User: Which surface of the target, a DUF402 domain-containing protein from a Chloroflexota bacterium, does this nanobody cover?

Target: MYPIVRVQKLIPDGSVWQRYRAYRLPDVHGVARVYGPAGTRWWNPLGGWVTRTPGISLFHPGHPFVISCHGPDDDKRFYIDIVRASTVGGDLIEYLDLYLDVMIDSARSVSEKDEQHLHRLDAAEQAFVRRARDDVRARIAARDPLFDPGSEYFALPAEAKLLEAVPD

Starting nanobody: QVQLVESGGGLVQAGDSLRLSCAASGRTLKVLQAGWFRQAPGKERERVASINIEENKTDYADSVKGRFTISRDNAKRTLYLQMNTLKPEDTAVYYCAARYEGNSFYWGQGTQVTVSS

Modelled complex:
């Protein structure tokens, strides 16, 4: 049985921006893995939404990013948040979202969402975000397994595929 | 970037109606969720009403159900809150907020609503 973990995305004013409950998978090379089946409820200030596809997110306190791979088996996509100071506890994972996102589509095309909130960060934080973004892009180009849907980081055990979304 | 600006607040008497507007300007992005919040002095900000456009759902706080109606006009990029049968307890600064494609989220600066007994 996989333990349930709470995941909380914070924004720089300290408030919780998004949160959900999902299953903690065994770590791979010290990287925490969280599996949300289709039907997982994400909360946000406007009430949230329910996911339509399964997803696995990767967390490590040393990473300036959080990696999420989602979608049906034949159309896996990546959403990468640029973050600061992820914490990975037994029942709670938190991270601070610094607004800029990097995405990989199923054809491996890379794009960025220029979040309109970057101007709220001071110059030092904007520089950190750009360095982290550059690191992410370099790793994608180098075929880092963290950004490969076929890698062991995203391997879903057969028994986990039977899990239903964690109830609210 | 997107900017949200509220208008329509003011001082009214209990039992009156007001209609708040929230106009979006700047980049044209697809809106996914939108809503109204309020904050009275010394209290936490609370959600009043919301629309989830992707799920075609509206939701209201219990304290305003039957009295407040959220709506939007896509052509004008404007969100509305129709507030009927206002009570002194509805006194607060009202804020709009919206989530757009790309998971970007914006707040307005607020408009004061004061309901006298």
């Amino acid at each position: 049985m996989y333990p349930i973990v709470r995941v909380q995305k914070l924004i720089p004013d300290g408030s919780v921006w998004q949160r959900y409950r999902a299953y903690r998978l065994p770590d791979v090379h010290g990287v925490a893995r969280v599996y949300g089946p289709a039907g997982t409820r994400w909360w946000n200030p406007l009430g949230g939404w329910v996911t339509r596809t399964p997803g696995i997110s990767l967390f490590h306190p040393g990473h300036p990013f959080v990696i999420s791979c989602h979608g049906p088996d034949d159309d896996k996509r990546f959403y990468i948040d640029i973050v600061r100071a992820s914490t990975v506890g037994g029942d709670l994972i938190e991270y601070l979202d610094l607004y800029l996102d990097v995405m990989i589509d199923s054809a491996r095309s890379v794009s960025e969402k220029d979040e309109q909130h970057l101007h709220r960060l001071d110059a030092a934080e904007q520089a950190f975000v750009r360095r982290a973004r550059d690191d992410v892009r370099a790793r994608i180009a180098a075929r880092d397994p963290l950004f490969d849907p076929g890698s062991e980081y995203f391997a879903l055990p057969a028994e986990a595929k039977l899990l239903e979304a964690v109830p609210d | 970037q997107v900017q949200l600006v509220e208008s329509g607040g003011g001082l009214v008497q209990a039992g009156d109606s007001l209609r708040l507007s929230c106009a979006a300007s700047g980049r044209t992005l697809k809106v996914l969720q939108a809503g109204w919040f309020r904050q009275a002095p010394g209290k936490e900000r609370e959600r009043v009403a919301s629309i989830n456009i992707e799920e075609n759902k509206t939701d209201y706080a219990d304290s305003v159900k039957g009295r407040f109606t959220i709506s939007r006009d896509n052509a004008k990029r404007t969100l509305y809150l129709q507030m009927n049968t206002l009570k002194p307890e509805d006194t607060a600064v009202y804020y709009c907020a919206a989530r757009y494609e790309g998971n970007s989220f914006y707040w307005g600066q607020g408009t004061q609503v004061t309901v006298s007994s």

Model: It covers the target's N44–G47 loop, the following strand through W49 and V50, and a neighboring patch around W17, Q18 and Q116. Numbering is sequential along each chain, not by an antibody scheme. All structures and outcomes here are computed predictions of the interface, with nothing measured in a lab. Each trial edits the best binder so far, called the parent.

User: The first trial pairs K30R in CDR1 with R99F in CDR3. K30 has no lasting contact, and R99 lies against target W49. What happens?

Model: It is a predicted gain, and both edits enter the parent. F99 packs on W49, now joined by binder L32 and Q33, while R30 sits near the like-charged target R52. An aromatic partner plausibly suits the tryptophan, but neither edit can be credited separately.

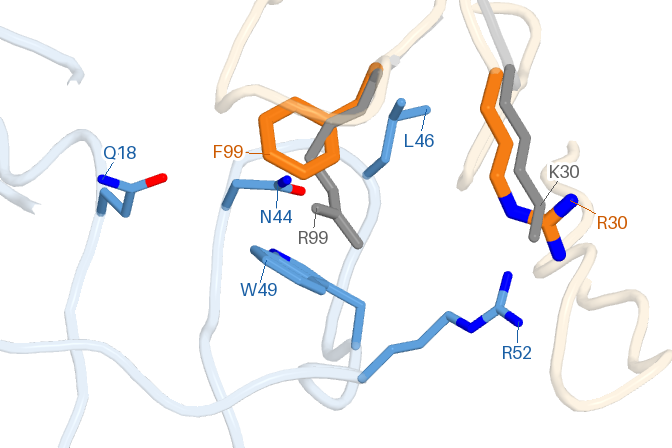
R99F and K30R near target W49 and R52, with the old binder overlaid on the new pose, old side chains gray, new ones orange and target residues blue. These views use one predicted model apiece and draw its polar contacts as dashes; some don't hold up in repeat predictions, and the text doesn't count them.

User: In CDR3, Y106 rests on target K113. What does Y106R do?

Model: It ranks far worse. R106 only grazes target D114. The ring probably makes a better surface for the lysine's carbon chain than another positive side chain does.

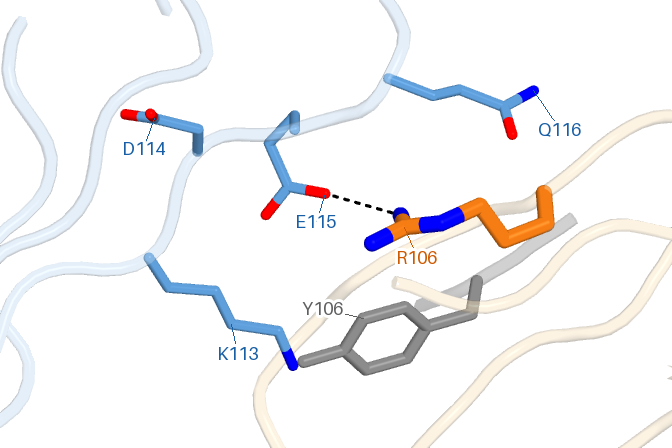
Y106R beside target K113 and D114.

User: And E55D, in CDR2? E55 just brushes target V50.

Model: The predicted loss is large, leaving no reliable placement for the binder. Aspartate keeps the charge with less reach, but such a faint original contact doesn't explain the drop.

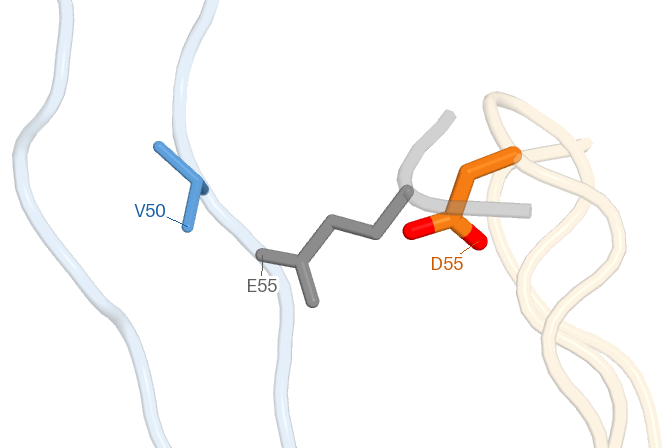
E55D near target V50.

User: What about R30K with N103S? R30 is near target R52, while N103 in CDR3 packs on target Y79 and hydrogen-bonds to it through the backbone.

Model: The pair ranks far worse, and the complex becomes uncertain. Serine may be too small to cover Y79, though the two effects can't be separated.

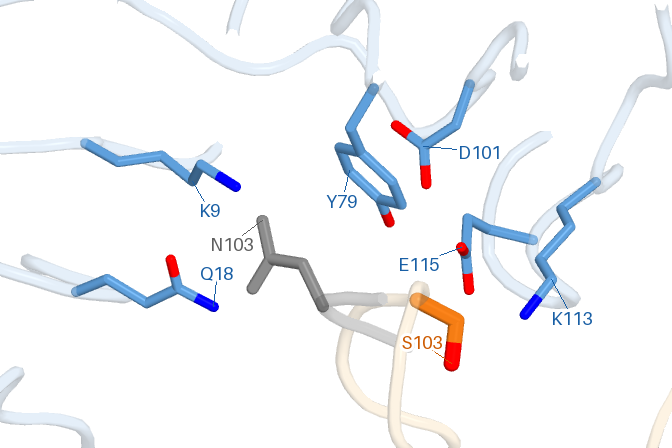
N103S among target Q18, Y79 and K113.

User: Does E55L change things at that light contact with target V50?

Model: It brings a large predicted loss, with no dependable pose. Since both aspartate and leucine fail, glutamate's length and charge may be needed together.

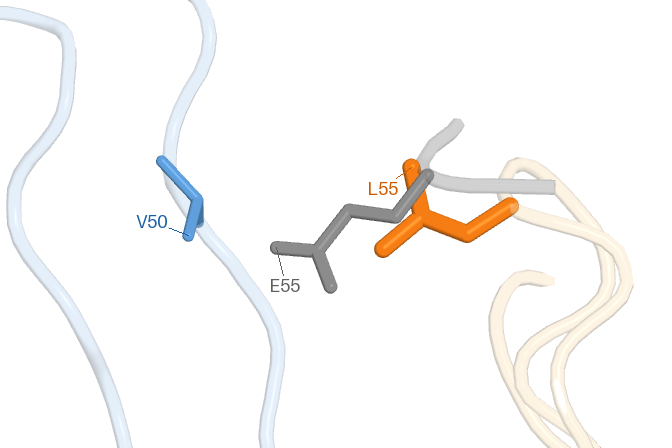
E55L near target V50.

User: R30Y replaces the positive charge next to target R52. How does it fare?

Model: About level, so R30 stays. Y30 packs on R52 and hydrogen-bonds to it, while binder W107 loses a backbone hydrogen bond to target Q116. Relieving the like-charge pairing brings no evident net benefit.

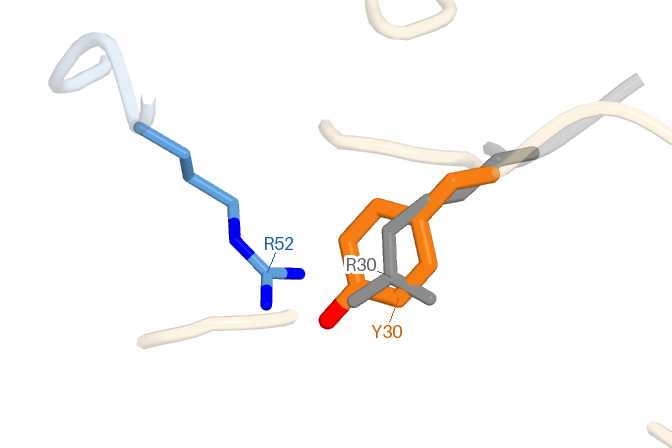
R30Y beside target R52.

User: What of N103G, at the residue lying on target Y79?

Model: This ranks far worse, and the binder has no convincing position. Glycine removes the packing surface and may loosen CDR3. That suggests losing asparagine could also account for the R30K and N103S result.

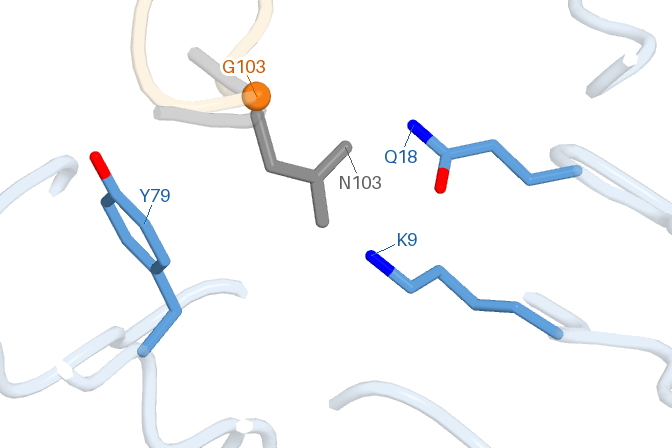
N103G near target K9, Q18 and Y79.

User: F105 in CDR3 nestles against target W17, P45 and L46. What comes of F105I?

Model: A large predicted loss, with the docking left in doubt. Isoleucine is hydrophobic too, but its shorter, branched shape probably can't span those residues as a flat ring does.

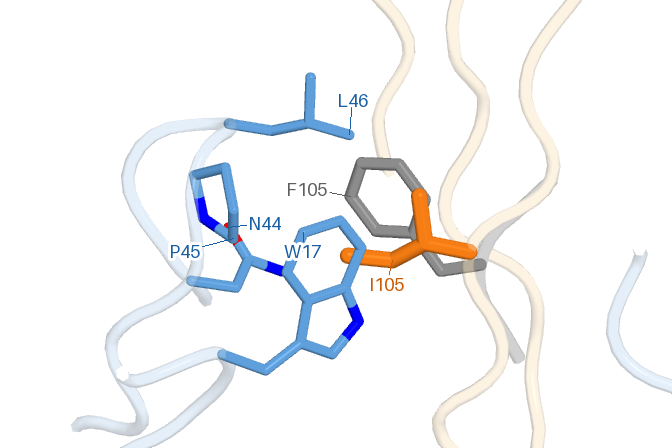
F105I facing target W17, P45 and L46.

User: E54 in CDR2 packs on target R52 and forms a salt bridge with it. What about E54G?

Model: The ranking hardly moves, and the parent keeps E54. Glycine makes no persistent contact, so the bridge appears dispensable, perhaps because water competes for both charges.

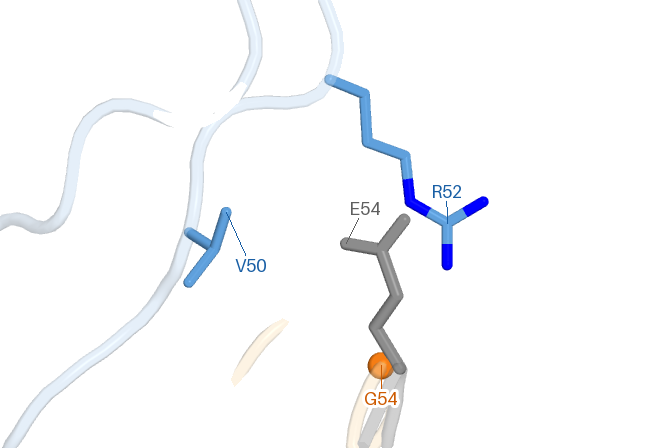
E54G near target V50 and R52.

User: Next come E55D and F99Y together. E55 skims target V50, and F99 packs on target W49.

Model: Together they rank far worse. D55 has no stable contact. Y99 keeps W49, adds packing on target Q18 and N44, and hydrogen-bonds to Q18. Meanwhile, binder Q33, N52 and N103 lose hydrogen bonds to target G47, G48 and Y79, respectively. E55D is already a large loss alone, so tyrosine's own effect remains unknown.

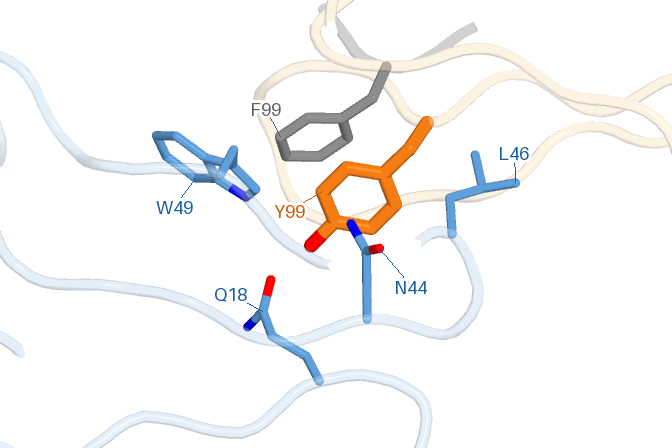
F99Y among target Q18, N44 and W49.

User: Q33 in CDR1 hydrogen-bonds to target N44 and the G47 backbone, and packs on L46 and W49. How does Q33S do?

Model: The result is a large predicted loss, without a trustworthy pose. Serine is likely too short to reach across this loop.

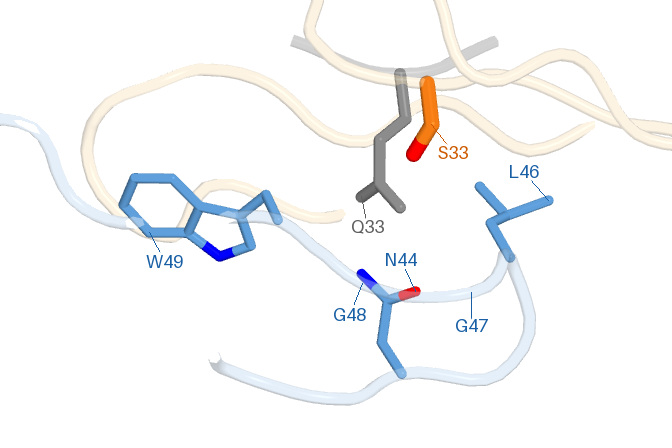
Q33S facing target N44, L46, G47 and W49.

User: And R30K with S104N? R30 neighbors target R52, and S104 in CDR3 touches target K113.

Model: That combination ranks far worse, and no clear binding mode emerges. Asparagine may fit poorly against K113, or the loss of arginine may matter; neither edit is tested alone.

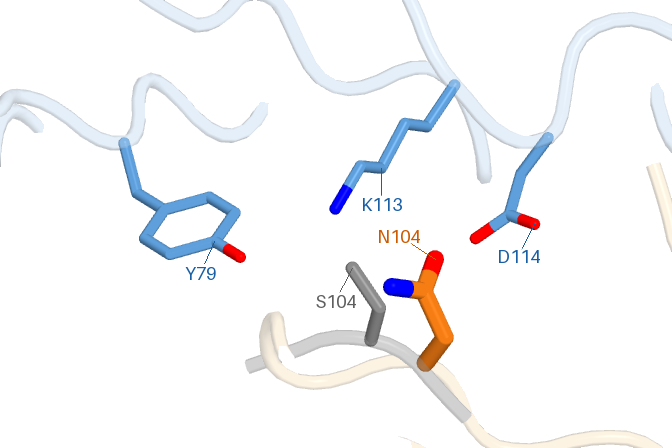
S104N near target Y79, K113 and D114.

User: E54D shortens the acid that packs and pairs with target R52. What follows?

Model: A large predicted loss, with no settled pose. A broken salt bridge can't be the whole reason, because glycine is tolerated. Aspartate might disturb the CDR2 turn, but the contacts give no answer.

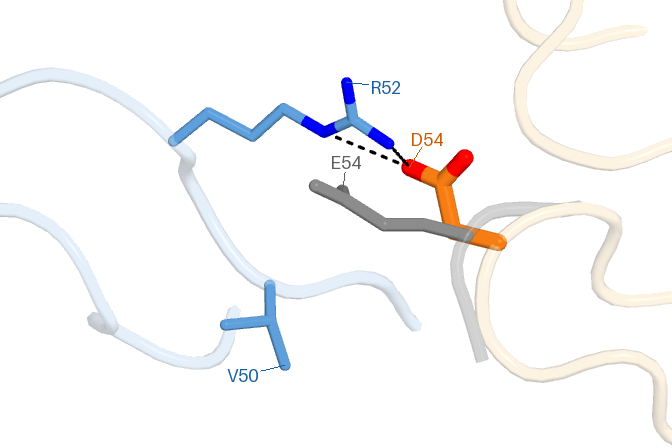
E54D near target V50 and R52.

User: L32 in CDR1 leans on target W49. What does L32I do?

Model: It ranks better and joins the parent. I32 packs on the same tryptophan, so the contacts alone don't explain the gain. Branching nearer the backbone may improve the fit or steady the loop.

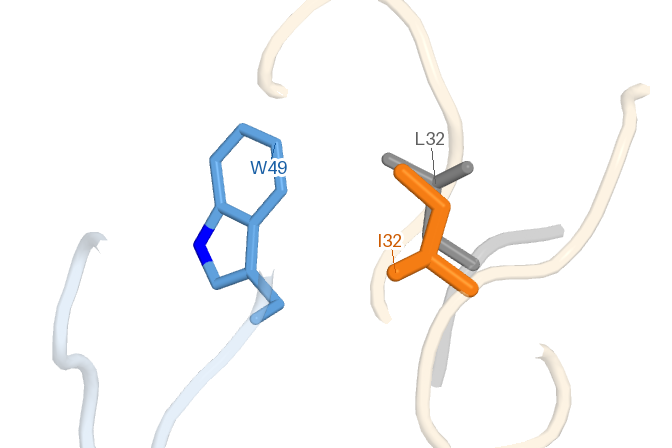
L32I against target W49.

User: What about Q33N with G102L? Q33 now hydrogen-bonds to target N44, G47 and G48 and packs on L46 and W49. G102 in CDR3 lightly touches target H70 and Y79.

Model: The predicted loss is large. N33 retains only the L46 packing, and L102 meets target R77. New contacts from binder Q1 to target E112 and K113 suggest a shifted pose. Shortening position 33 is a plausible cause, as with serine, but leucine may contribute.

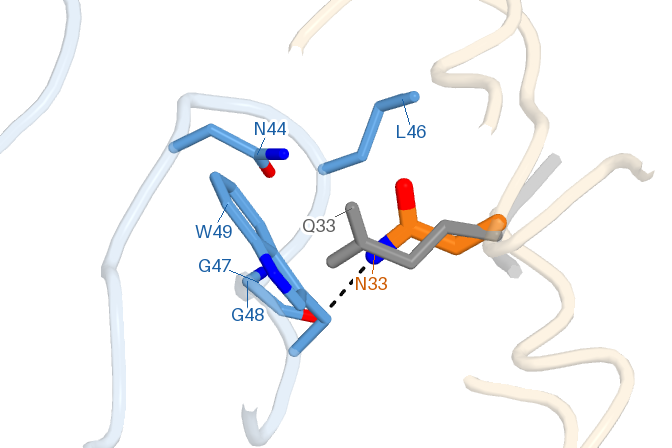
Q33N facing target N44, L46, G48 and W49.

User: How does Q33M fare, given glutamine's same hydrogen bonds and packing?

Model: It ranks about the same, so Q33 remains. Methionine gives up the hydrogen bonds but packs on target L46, G47 and W49, and binder F105 gains contact with target N44. Across these variants, reach seems to matter more than polarity.

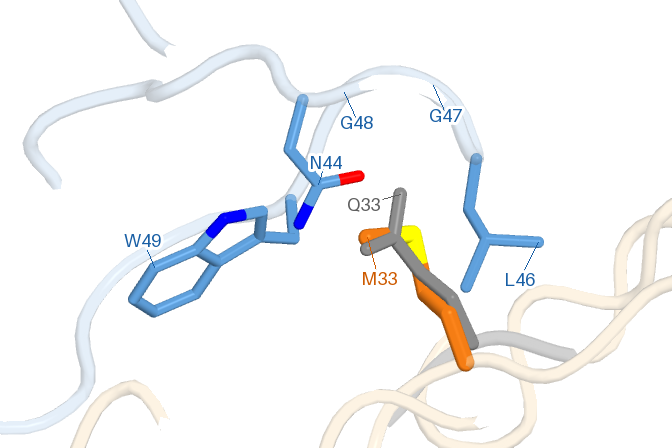
Q33M beside target L46, G47 and W49.

User: T28 in CDR1 has no regular contact with the target. What does T28N change?

Model: Essentially nothing in the ranking, and it isn't kept. N28 also stays clear of the target, which probably explains the indifference.

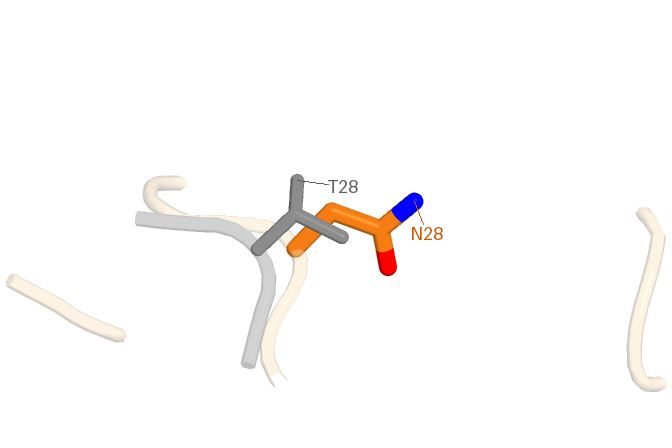
T28N, with no target residue close enough to draw.

User: In the current parent, S104 makes no sustained target contact. What about S104L?

Model: That gives a predicted gain and is carried forward. L104 packs on target K113. Lysine has a long nonpolar stem beneath its charged tip, and leucine likely covers it better than a small or polar side chain.

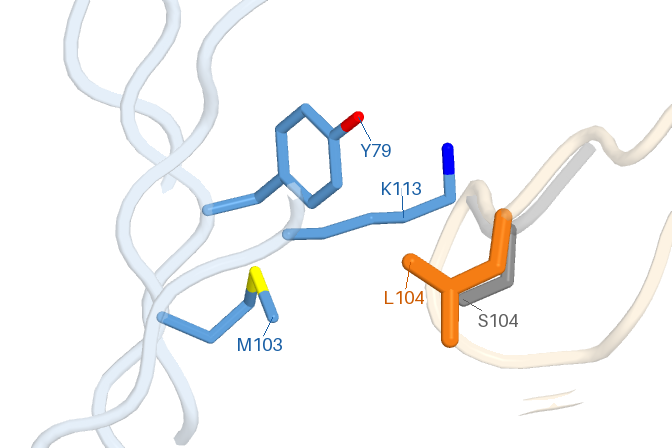
S104L near target Y79, M103 and K113.

User: Which design comes out best overall?

Model: The one carrying K30R, L32I, R99F and S104L. It ranks far better than the start and has a confidently predicted interface, though whether it really binds is unknown.

Best design: QVQLVESGGGLVQAGDSLRLSCAASGRTLRVIQAGWFRQAPGKERERVASINIEENKTDYADSVKGRFTISRDNAKRTLYLQMNTLKPEDTAVYYCAAFYEGNLFYWGQGTQVTVSS

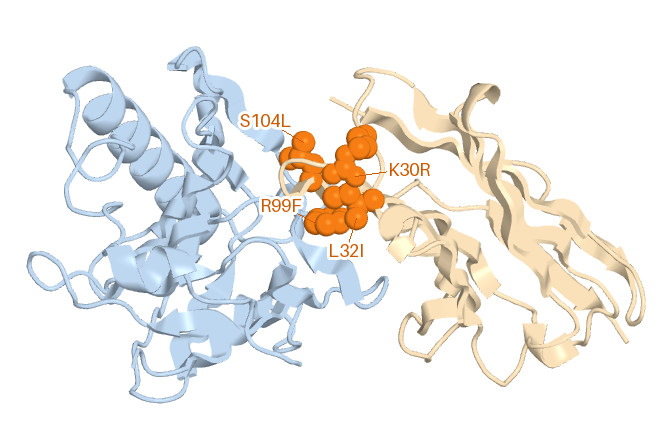
The whole final complex, with the target pale blue, the binder pale orange and side chains that differ from the start shown as orange spheres.

User: So what does this target want from a binder?

Model: The predictions mainly favor well-fitted nonpolar packing. Target W49 is covered by isoleucine at binder position 32 and phenylalanine at 99, although the latter's gain comes paired with R30. The target's W17, P45 and L46 patch favors the ring of F105, with framework F37 and W107 alongside. Target K113 suits leucine at 104 and tyrosine at 106.

Binder position 33 needs a long side chain, glutamine or methionine, to reach across the target's L46–W49 stretch. The predictions also favor keeping N103 against target Y79 and keeping E55, which forms a salt bridge with target R41 in the best design. Near target R52 there is more freedom: position 30 accepts arginine or tyrosine, and 54 accepts glutamate or glycine.

The edits to avoid, by these predictions, are shortening 33 or 103, replacing the ring at 105 with isoleucine, putting arginine at 106, and using aspartate at 54 or 55 or leucine at 55. Keeping a residue's charge or hydrophobicity is not enough here when its shape changes.